The target is a peptidase inhibitor family I36 protein from Streptosporangiaceae.

Target sequence, possibly a single domain: MKQAASSCPSGEICLWREKNYNGVPWRWSPSDGTRALPRNMLNHVYSFYASASGCFIDSGGERRRVSPGHFSRVYNTNFGTKVDTIAPFC

Starting nanobody binder, numbered sequentially along its chain: QVQLQESGGGLVQAGGSLKLSCTASGLTSSIANMGWFRQIARKKREFVASILTDGGSTNYLDSVKGRFIISRDDAKNTLYLQMNSLKPEDTAVYYCAADNSFEDELDPDYVQYWGQGTQVTVSS

Folding the sequences together gives this model.
């Protein structure tokens, strides 16, 4: 937990393709606005750490709100296999 | 500082029902994962049920499926456990638990916040 928190700066949400925060995360901040995930991250967010508020969105418009301190080491068991968009607001 | 406070425990006859509540205070952000554990004397705390925020997925201990219903009211920061068809083996101290994970059940080694517990006693 501390390792992921220190690797994800305040004001950002960090997404990993691998479980347990392995590798280099893709980082996003609310000031970036709504973004499609990079091609290699589409439907493949296997861990995340939120140091900001945001919204994960799938192709059908289903949404998951996240807040600072929220995380998953194994998000592939949940919405991580669906998410393709990240946005500042749900 | 986040605090969890349980209520609703008590004595009930076998076959009866009871509803537990757990209110969170001192929050700076919403709690992602909330749930219930129970502890019978001299045993480890046993996972009972959990529920993710935003009306998310629920998970239940197999022995309580169909009898217990977990729910949460995020506007009130309150977690509920409706316990129906109670049996003497459901007698335990029930603990509210919470963390910021989006995982299928709470891991007791990583739970960030515990309540103080409420006694449920089911008599025959």
């Amino acid at each position: 937990m501390k390792q992921a928190a220190s690797s994800c700066p305040s004001g950002e949400i960090c997404l990993w393709r691998e479980k347990n925060y392995n590798g280099v995360p893709w980082r996003w901040s609310p000031s970036d606005g709504t973004r499609a995930l990079p091609r290699n991250m589409l439907n493949h967010v296997y861990s995340f750490y939120a140091s900001a508020s945001g919204c994960f969105i799938d192709s059908g418009g289903e949404r998951r709100r996240v807040s600072p301190g929220h995380f998953s080491r194994v998000y592939n068991t949940n919405f991580g296999t669906k998410v393709d968009t990240i946005a500042p607001f749900c | 500082q986040v605090q969890l406070q349980e209520s609703g425990g008590g004595l009930v006859q076998a076959g009866g029902s009871l509803k537990l509540s757990c209110t969170a205070s001192g929050l700076t952000s919403s709690i992602a994962n909330m749930g219930w554990f129970r502890q019978i004397a001299r045993k480890k705390r046993e996972f009972v049920a959990s529920i993710l925020t935003d009306g998310g997925s629920t998970n239940y201990l197999d022995s309580v499926k169909g009898r217990f219903i977990i729910s949460r009211d995020d506007a009130k920061n309150t977690l509920y456990l409706q316990m129906n068809s109670l049996k003497p083996e459901d007698t335990a101290v029930y603990y509210c638990a919470a963390d910021n994970s989006f995982e299928d059940e709470l891991d007791p080694d990583y739970v960030q916040y515990w309540g103080q517990g409420t006694q449920v006693t089911v008599s025959s």

All structures and binding effects here are model predictions, so experiments could show something different.

## Trial 1: L52F and N100D

Are L52F and N100D predicted to improve on the starting design? No, they are a large step backward. The binder's N100, in CDR3, originally lies against the target's G69, H70 and F71, forming a backbone hydrogen bond with F71. L52 in CDR2 only grazes target N78. The variant has no reliable pose, leaving unclear whether added charge or bulk is responsible.

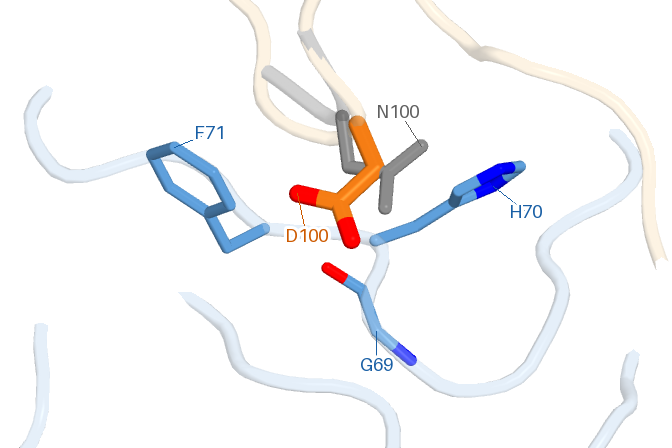
N100D, overlaid on the earlier pose near target G69, H70 and F71, with the old side chain gray, the new one orange and target residues blue. In every panel, a dashed line is a polar contact in that particular model; the description keeps to bonds found in a majority of the models.

## Trial 2: D54S and D104G

Would D54S with D104G tighten or loosen the predicted grip? Loosen it greatly. Serine preserves the hydrogen bond from binder position 54 to the target's R65 backbone. Glycine gives up faint contact with target T77 and N78, while binder N100 loses target G69 and binder E103 gains packing on target R73. These small shifts hardly explain the drop, though glycine may make CDR3 too flexible.

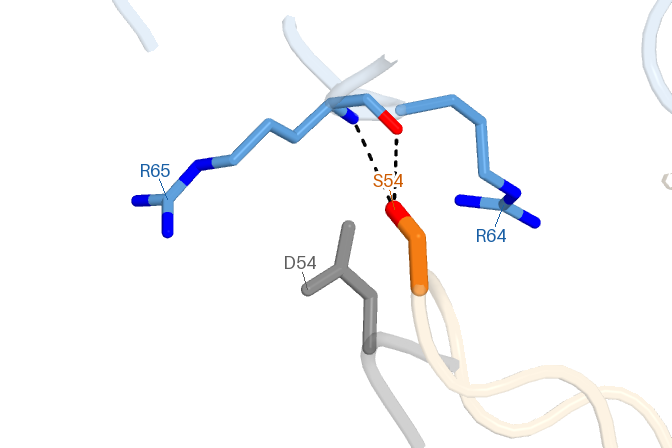
D54S beside target R64 and R65.

## Trial 3: S30G and I31D

What is the modelled effect of S30G and I31D on binding? Decline, and a steep one. In the binder's CDR1, S30 hydrogen-bonds through its backbone to target H70, while I31 has no lasting contact. No dependable pose emerges, perhaps because added flexibility or charge unsettles the loop.

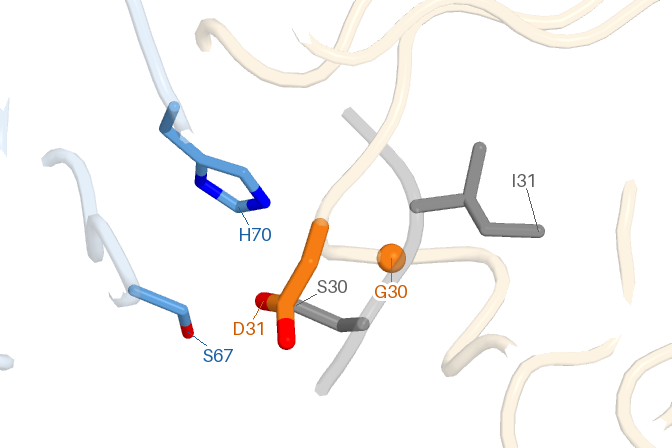
S30G and I31D, overlaid on the earlier pose near target S67 and H70.

## Trial 4: D54W and Y110S

Would D54W and Y110S help or hurt the computed interaction? Hurt it badly. The binder's D54 bonds to the target's R65 backbone, and its Y110, in CDR3, rests on target R73. The variant cannot be placed with confidence. Tryptophan may crowd its site, and serine lacks a ring to lay against arginine.

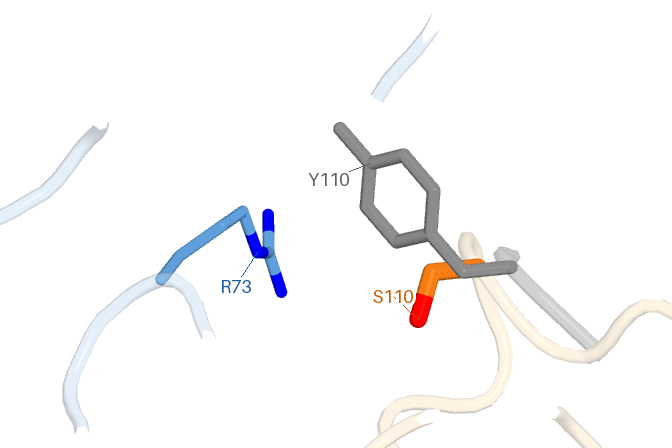
Y110S beside target R73.

## Trial 5: I31T and F102L

Is the I31T, F102L variant predicted to be an improvement? No, it falls far behind, without a trustworthy pose. Binder I31 has no regular partner, but F102 in CDR3 nestles among the target's F48, V66, H70 and Y75 and pairs backbones with F71. Leucine remains hydrophobic, yet may fill this largely aromatic pocket less well.

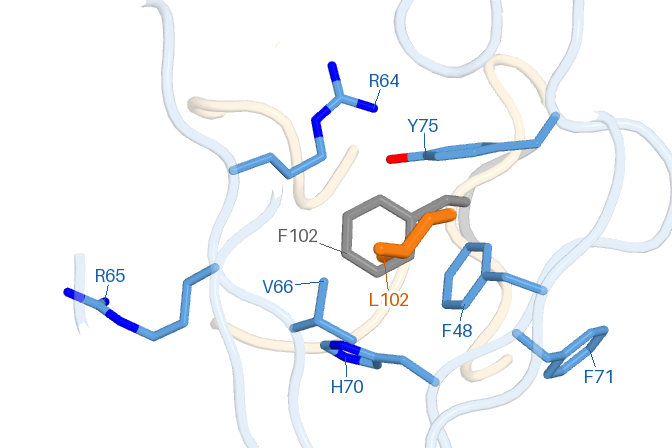
F102L among target F48, V66, H70, F71 and Y75.

## Trial 6: S29Q and S101H

Should we expect S29Q and S101H to tighten or loosen the hold? Loosen it sharply. The binder's S29, in CDR1, brushes target P68, and its S101, in CDR3, sits against target F71. Both replacements are larger, so crowding is plausible, but the pose is too uncertain to tell.

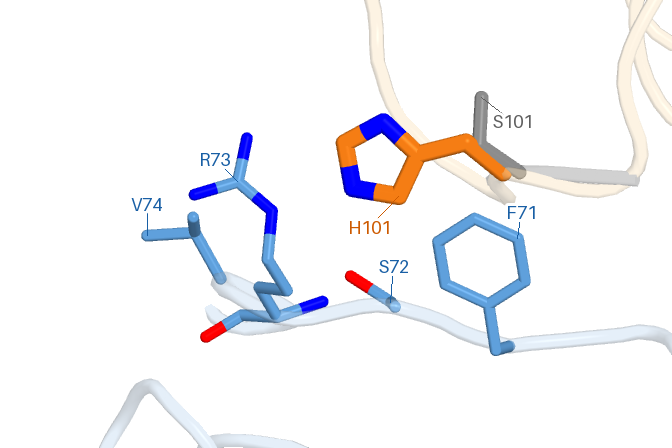
S101H near target F71, S72, R73 and V74.

## Trial 7: M34L and E103D

What verdict describes the predicted change in binding from M34L and E103D? None, roughly, so neither is kept. Binder position 34 stays off the interface. In CDR3, the shorter D103 preserves glutamate's packing on target S72 and V74, and its salt bridge and backbone bond to target R73, which suggests either acid can serve. New hydrogen bonds from binder D103 to target S72 and binder D104 to target T77 may offset binder A32 losing target H70.

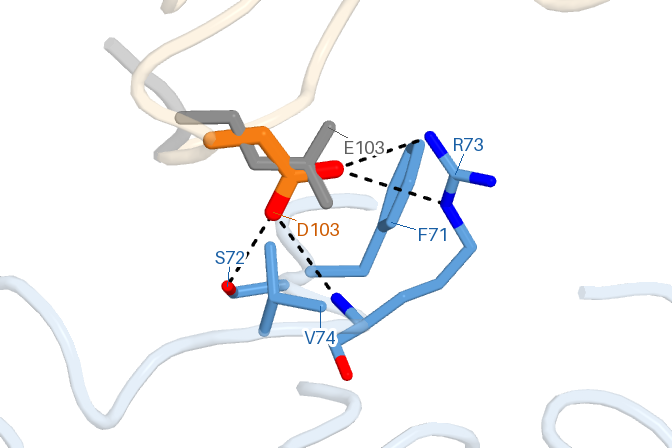
E103D near target S72, R73 and V74.

## Trial 8: F102I and E103D

Are F102I and E103D expected to help or hurt binding? Hurt it severely, leaving no convincing pose. Since the binder's E103D is tolerated in trial 7, suspicion falls on replacing the ring in the target's F48, H70 and Y75 pocket with branched isoleucine, though the combination may matter.

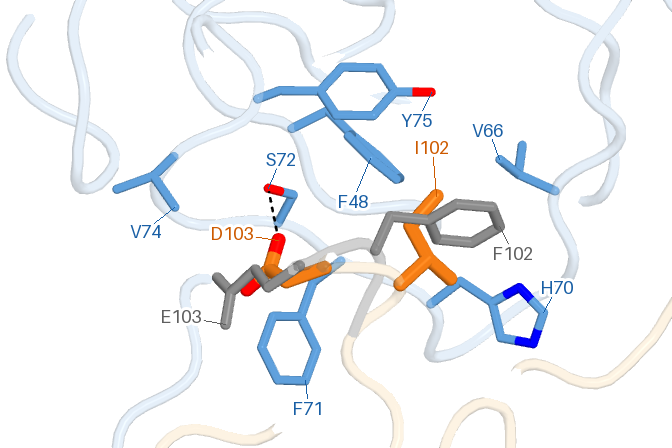
F102I and E103D near target F48, H70, F71, S72 and Y75.

## Trial 9: S30M and F102I

Do S30M and F102I give a predicted improvement? No, a clear step backward. Binder M30 retains the backbone bond to target H70. Binder I102 still meets target F48, H70, F71 and Y75, but trades V66 for R64. Its neighbor E103 gains a bond to target S72 and loses V74. Isoleucine can evidently occupy the pocket, though perhaps less snugly than a flat ring.

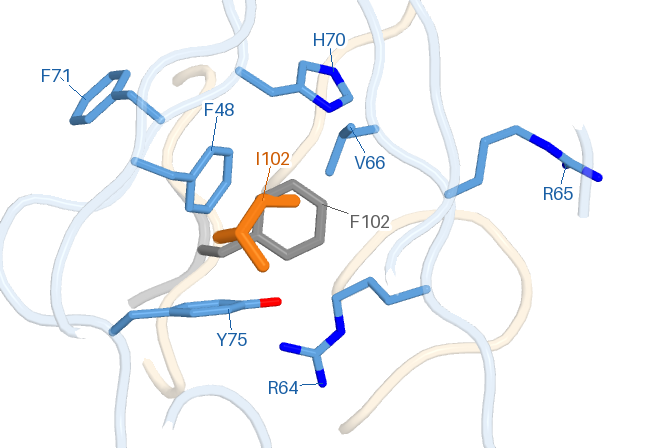
F102I among target F48, R64, V66, H70 and Y75.

## Trial 10: S29Q and S101L

Would S29Q with S101L tighten or loosen the modelled grip? Loosen it considerably, with no reliable pose. Leucine might seem a natural partner for target F71, but binder position 101 may have room only for something serine-sized. S29Q, near target P68, is also present in trial 6, so its share remains unresolved.

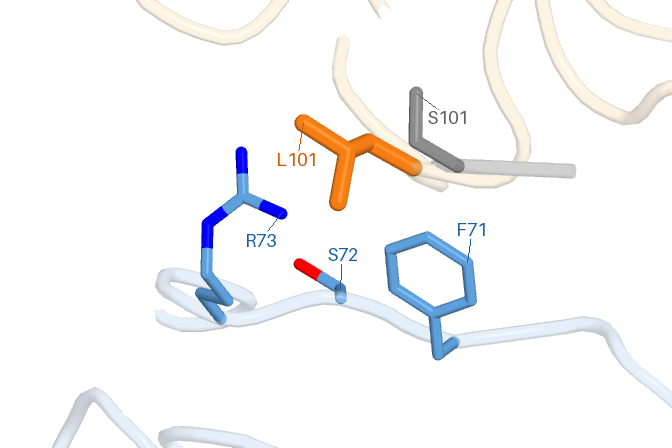
S101L near target F71, S72 and R73.

## Trial 11: D54W and F102S

What do D54W and F102S mean for predicted binding? Decline, by a wide margin. The binder swaps its aspartate beside target R65 for a bulky ring, and its pocket-filling phenylalanine for a small polar group. The pose is unresolved, and either crowding or an emptied pocket could be why.

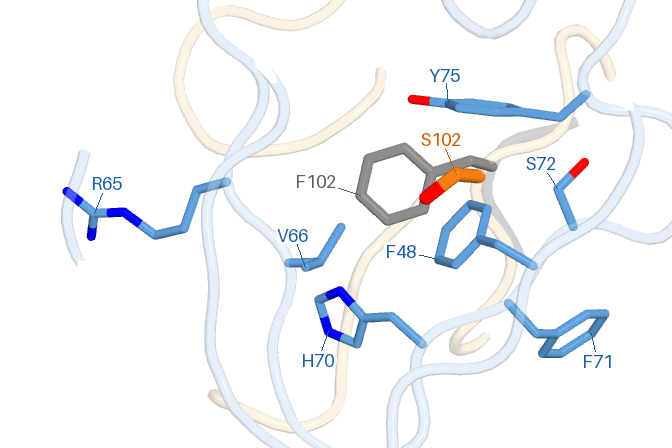
F102S among target F48, V66, H70 and Y75.

## Trial 12: L52M and E103G

Would L52M and E103G help or hurt the predicted interaction? Hurt it greatly, and no credible pose remains. Binder L52 only skims target N78, whereas E103 engages target S72, R73 and V74. Glycine offers neither charge nor side-chain packing, making it the likelier cause.

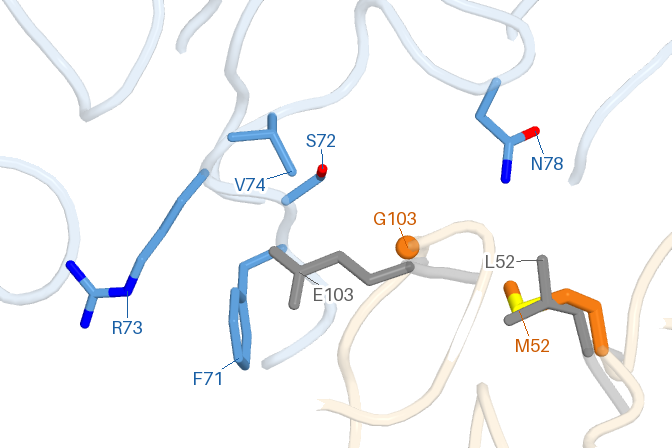
E103G and L52M near target S72, R73, V74 and N78.

## Trial 13: S30T and F102W

Are S30T and F102W predicted to improve on the working design? Yes, a clear improvement, and both mutations are carried forward. Binder T30 keeps the backbone bond to target H70. Binder W102 retains packing on target F48, H70 and Y75 and backbone pairing with F71, exchanges V66 for R64, and adds hydrogen bonds to H70 and, through its backbone, S72. A broader ring with a hydrogen-bond donor plausibly suits this partly polar pocket, although threonine may contribute too.

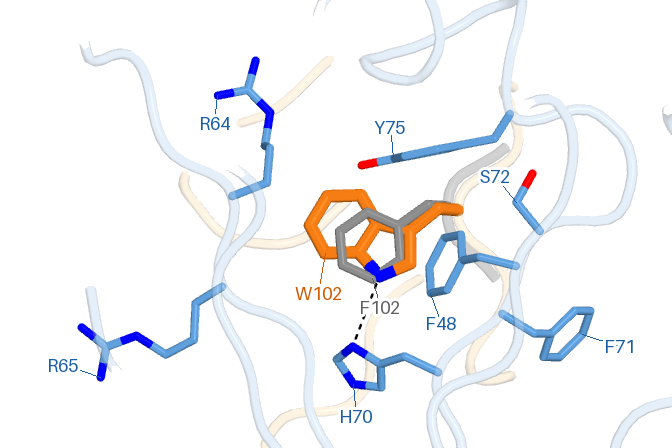
F102W among target F48, R64, H70, F71, S72 and Y75.

## Trial 14: W102Y and E103Y

Would W102Y and E103Y tighten or loosen the computed hold? Loosen it markedly. Binder Y102 keeps most of tryptophan's contacts and bonds to the target's R65 backbone, but loses R64 and S72. Binder Y103 still touches target V74 and hydrogen-bonds to R73, now without a negative charge. The smaller ring at 102 or the missing acid could account for the drop.

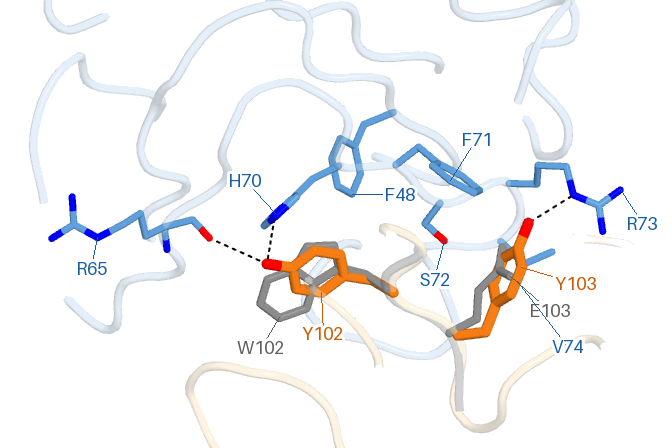
W102Y and E103Y near target F48, R65, H70, R73 and V74.

## Trial 15: S29A and N100V

Which word sums up the expected binding effect of S29A and N100V? Decline, a large one. Binder A29 gives up slight contact with target S67 and P68, while V100 keeps asparagine's contacts with target G69, H70 and F71. The contacts leave so large a loss unexplained.

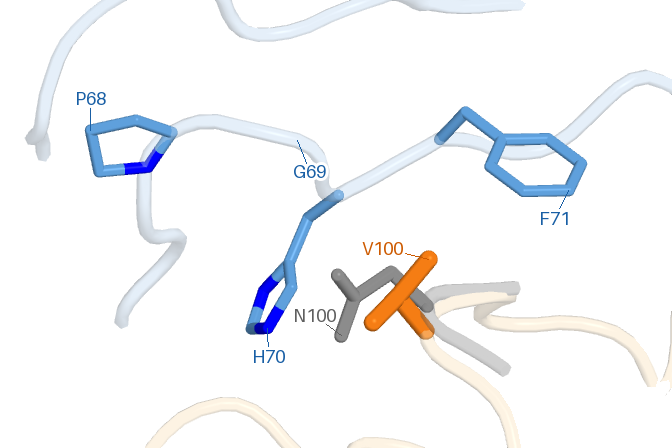
N100V near target G69, H70 and F71.

## Trial 16: A32P and Y110F

Would A32P and Y110F help or hurt the modelled interaction? Help it clearly, and both join the working design. Binder P32 leans on target H70 as alanine does, although binder T30 loses its bond there. Binder Y110 by now rests on target M1, and F110 reaches both M1 and R73. Proline may stiffen CDR1, and a ring without a hydroxyl may settle better against these long side chains, but their effects cannot be separated.

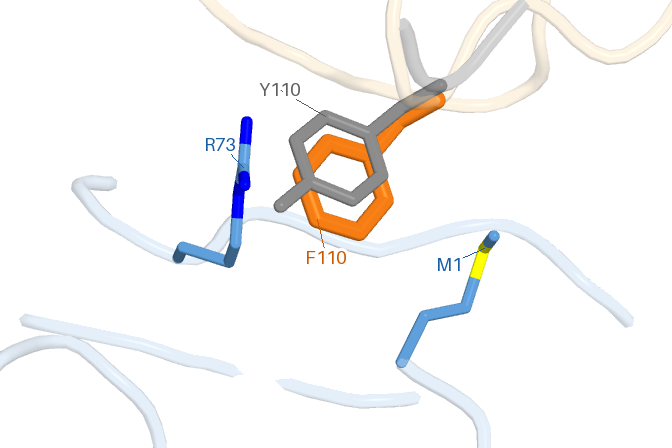
Y110F beside target M1 and R73.

## Trial 17: P32A and W102L

Is P32A with W102L a predicted improvement? No, a major step backward. Binder A32 still touches target H70, and T30 regains its bond there. Binder L102 keeps target F48 and the F71 backbone pairing but loses H70, Y75 and S72. Binder E103 gains a bond to target S72 while losing packing on R73. An underfilled pocket seems the main problem, alongside the removal of proline.

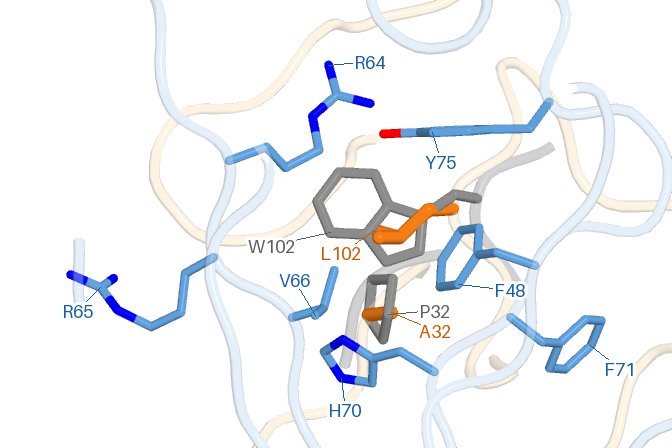
W102L and P32A near target F48, H70, F71 and Y75.

## Trial 18: S29Q and N100Q

Are S29Q and N100Q expected to tighten or loosen the grip? Loosen it noticeably. Binder Q29 remains peripheral, brushing target P68 as well as S67 and H70. Binder Q100 keeps asparagine's contacts and adds a hydrogen bond to target H70. The contacts do not explain the loss, a reminder that an extra bond guarantees nothing.

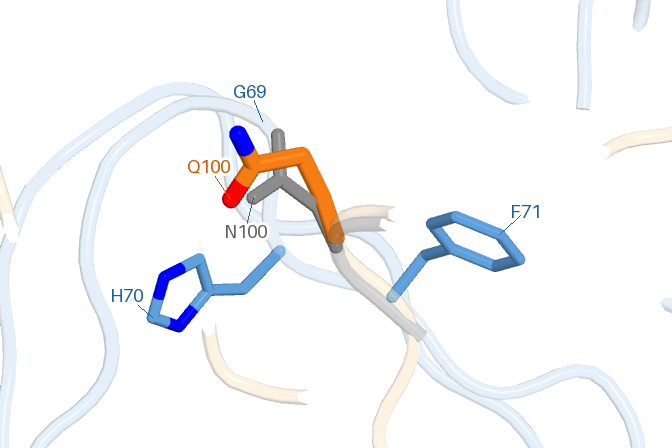
N100Q near target G69, H70 and F71.

## Trial 19: N100Q and S101G

How do N100Q and S101G affect computed binding? Decline, a heavy one. Binder Q100 keeps target G69, H70 and the backbone pairing with F71, but stops packing against F71, which binder G101 now scarcely reaches. Weaker cover of that ring, or a floppier loop, may be responsible.

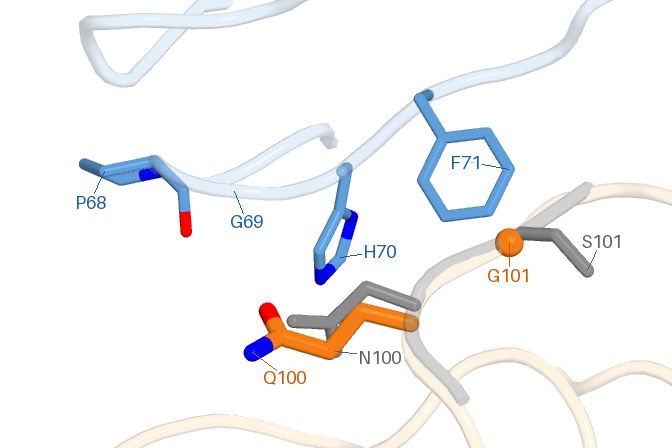
N100Q and S101G near target G69, H70 and F71.

## What the target wants

The best design comes from trial 16 and carries S30T, A32P, F102W and Y110F. It has a confident pose and is predicted to bind far better than the start.

Final sequence: QVQLQESGGGLVQAGGSLKLSCTASGLTSTIPNMGWFRQIARKKREFVASILTDGGSTNYLDSVKGRFIISRDDAKNTLYLQMNSLKPEDTAVYYCAADNSWEDELDPDFVQYWGQGTQVTVSS

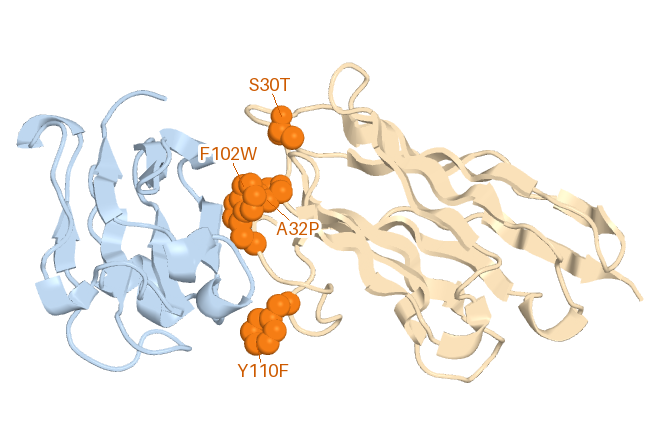
The final complex, with the target pale blue, the binder pale orange and side chains that differ from the start as orange spheres.

The predictions favor a CDR3 that pairs its backbone with the target's F71 through binder positions 100 and 102. At 102 they favor a large aromatic, with tryptophan packing among target F48, H70 and Y75 and hydrogen-bonding to H70. Beside it, they favor compact polar residues, asparagine at 100 and serine at 101, against target G69 to F71.

Around target R73, they favor acids at binder positions 103 and 107, both forming salt bridges, and phenylalanine at 110, which also reaches target M1. In CDR1, the favored design has threonine at 30 and proline at 32, the latter against target H70.

The predictions argue against aliphatic or small residues at binder position 102, losing the acid at 103, replacing N100 or S101, and putting glycine into these loops. Because every mutation is tested with a partner, these preferences are inferences from patterns across the trials.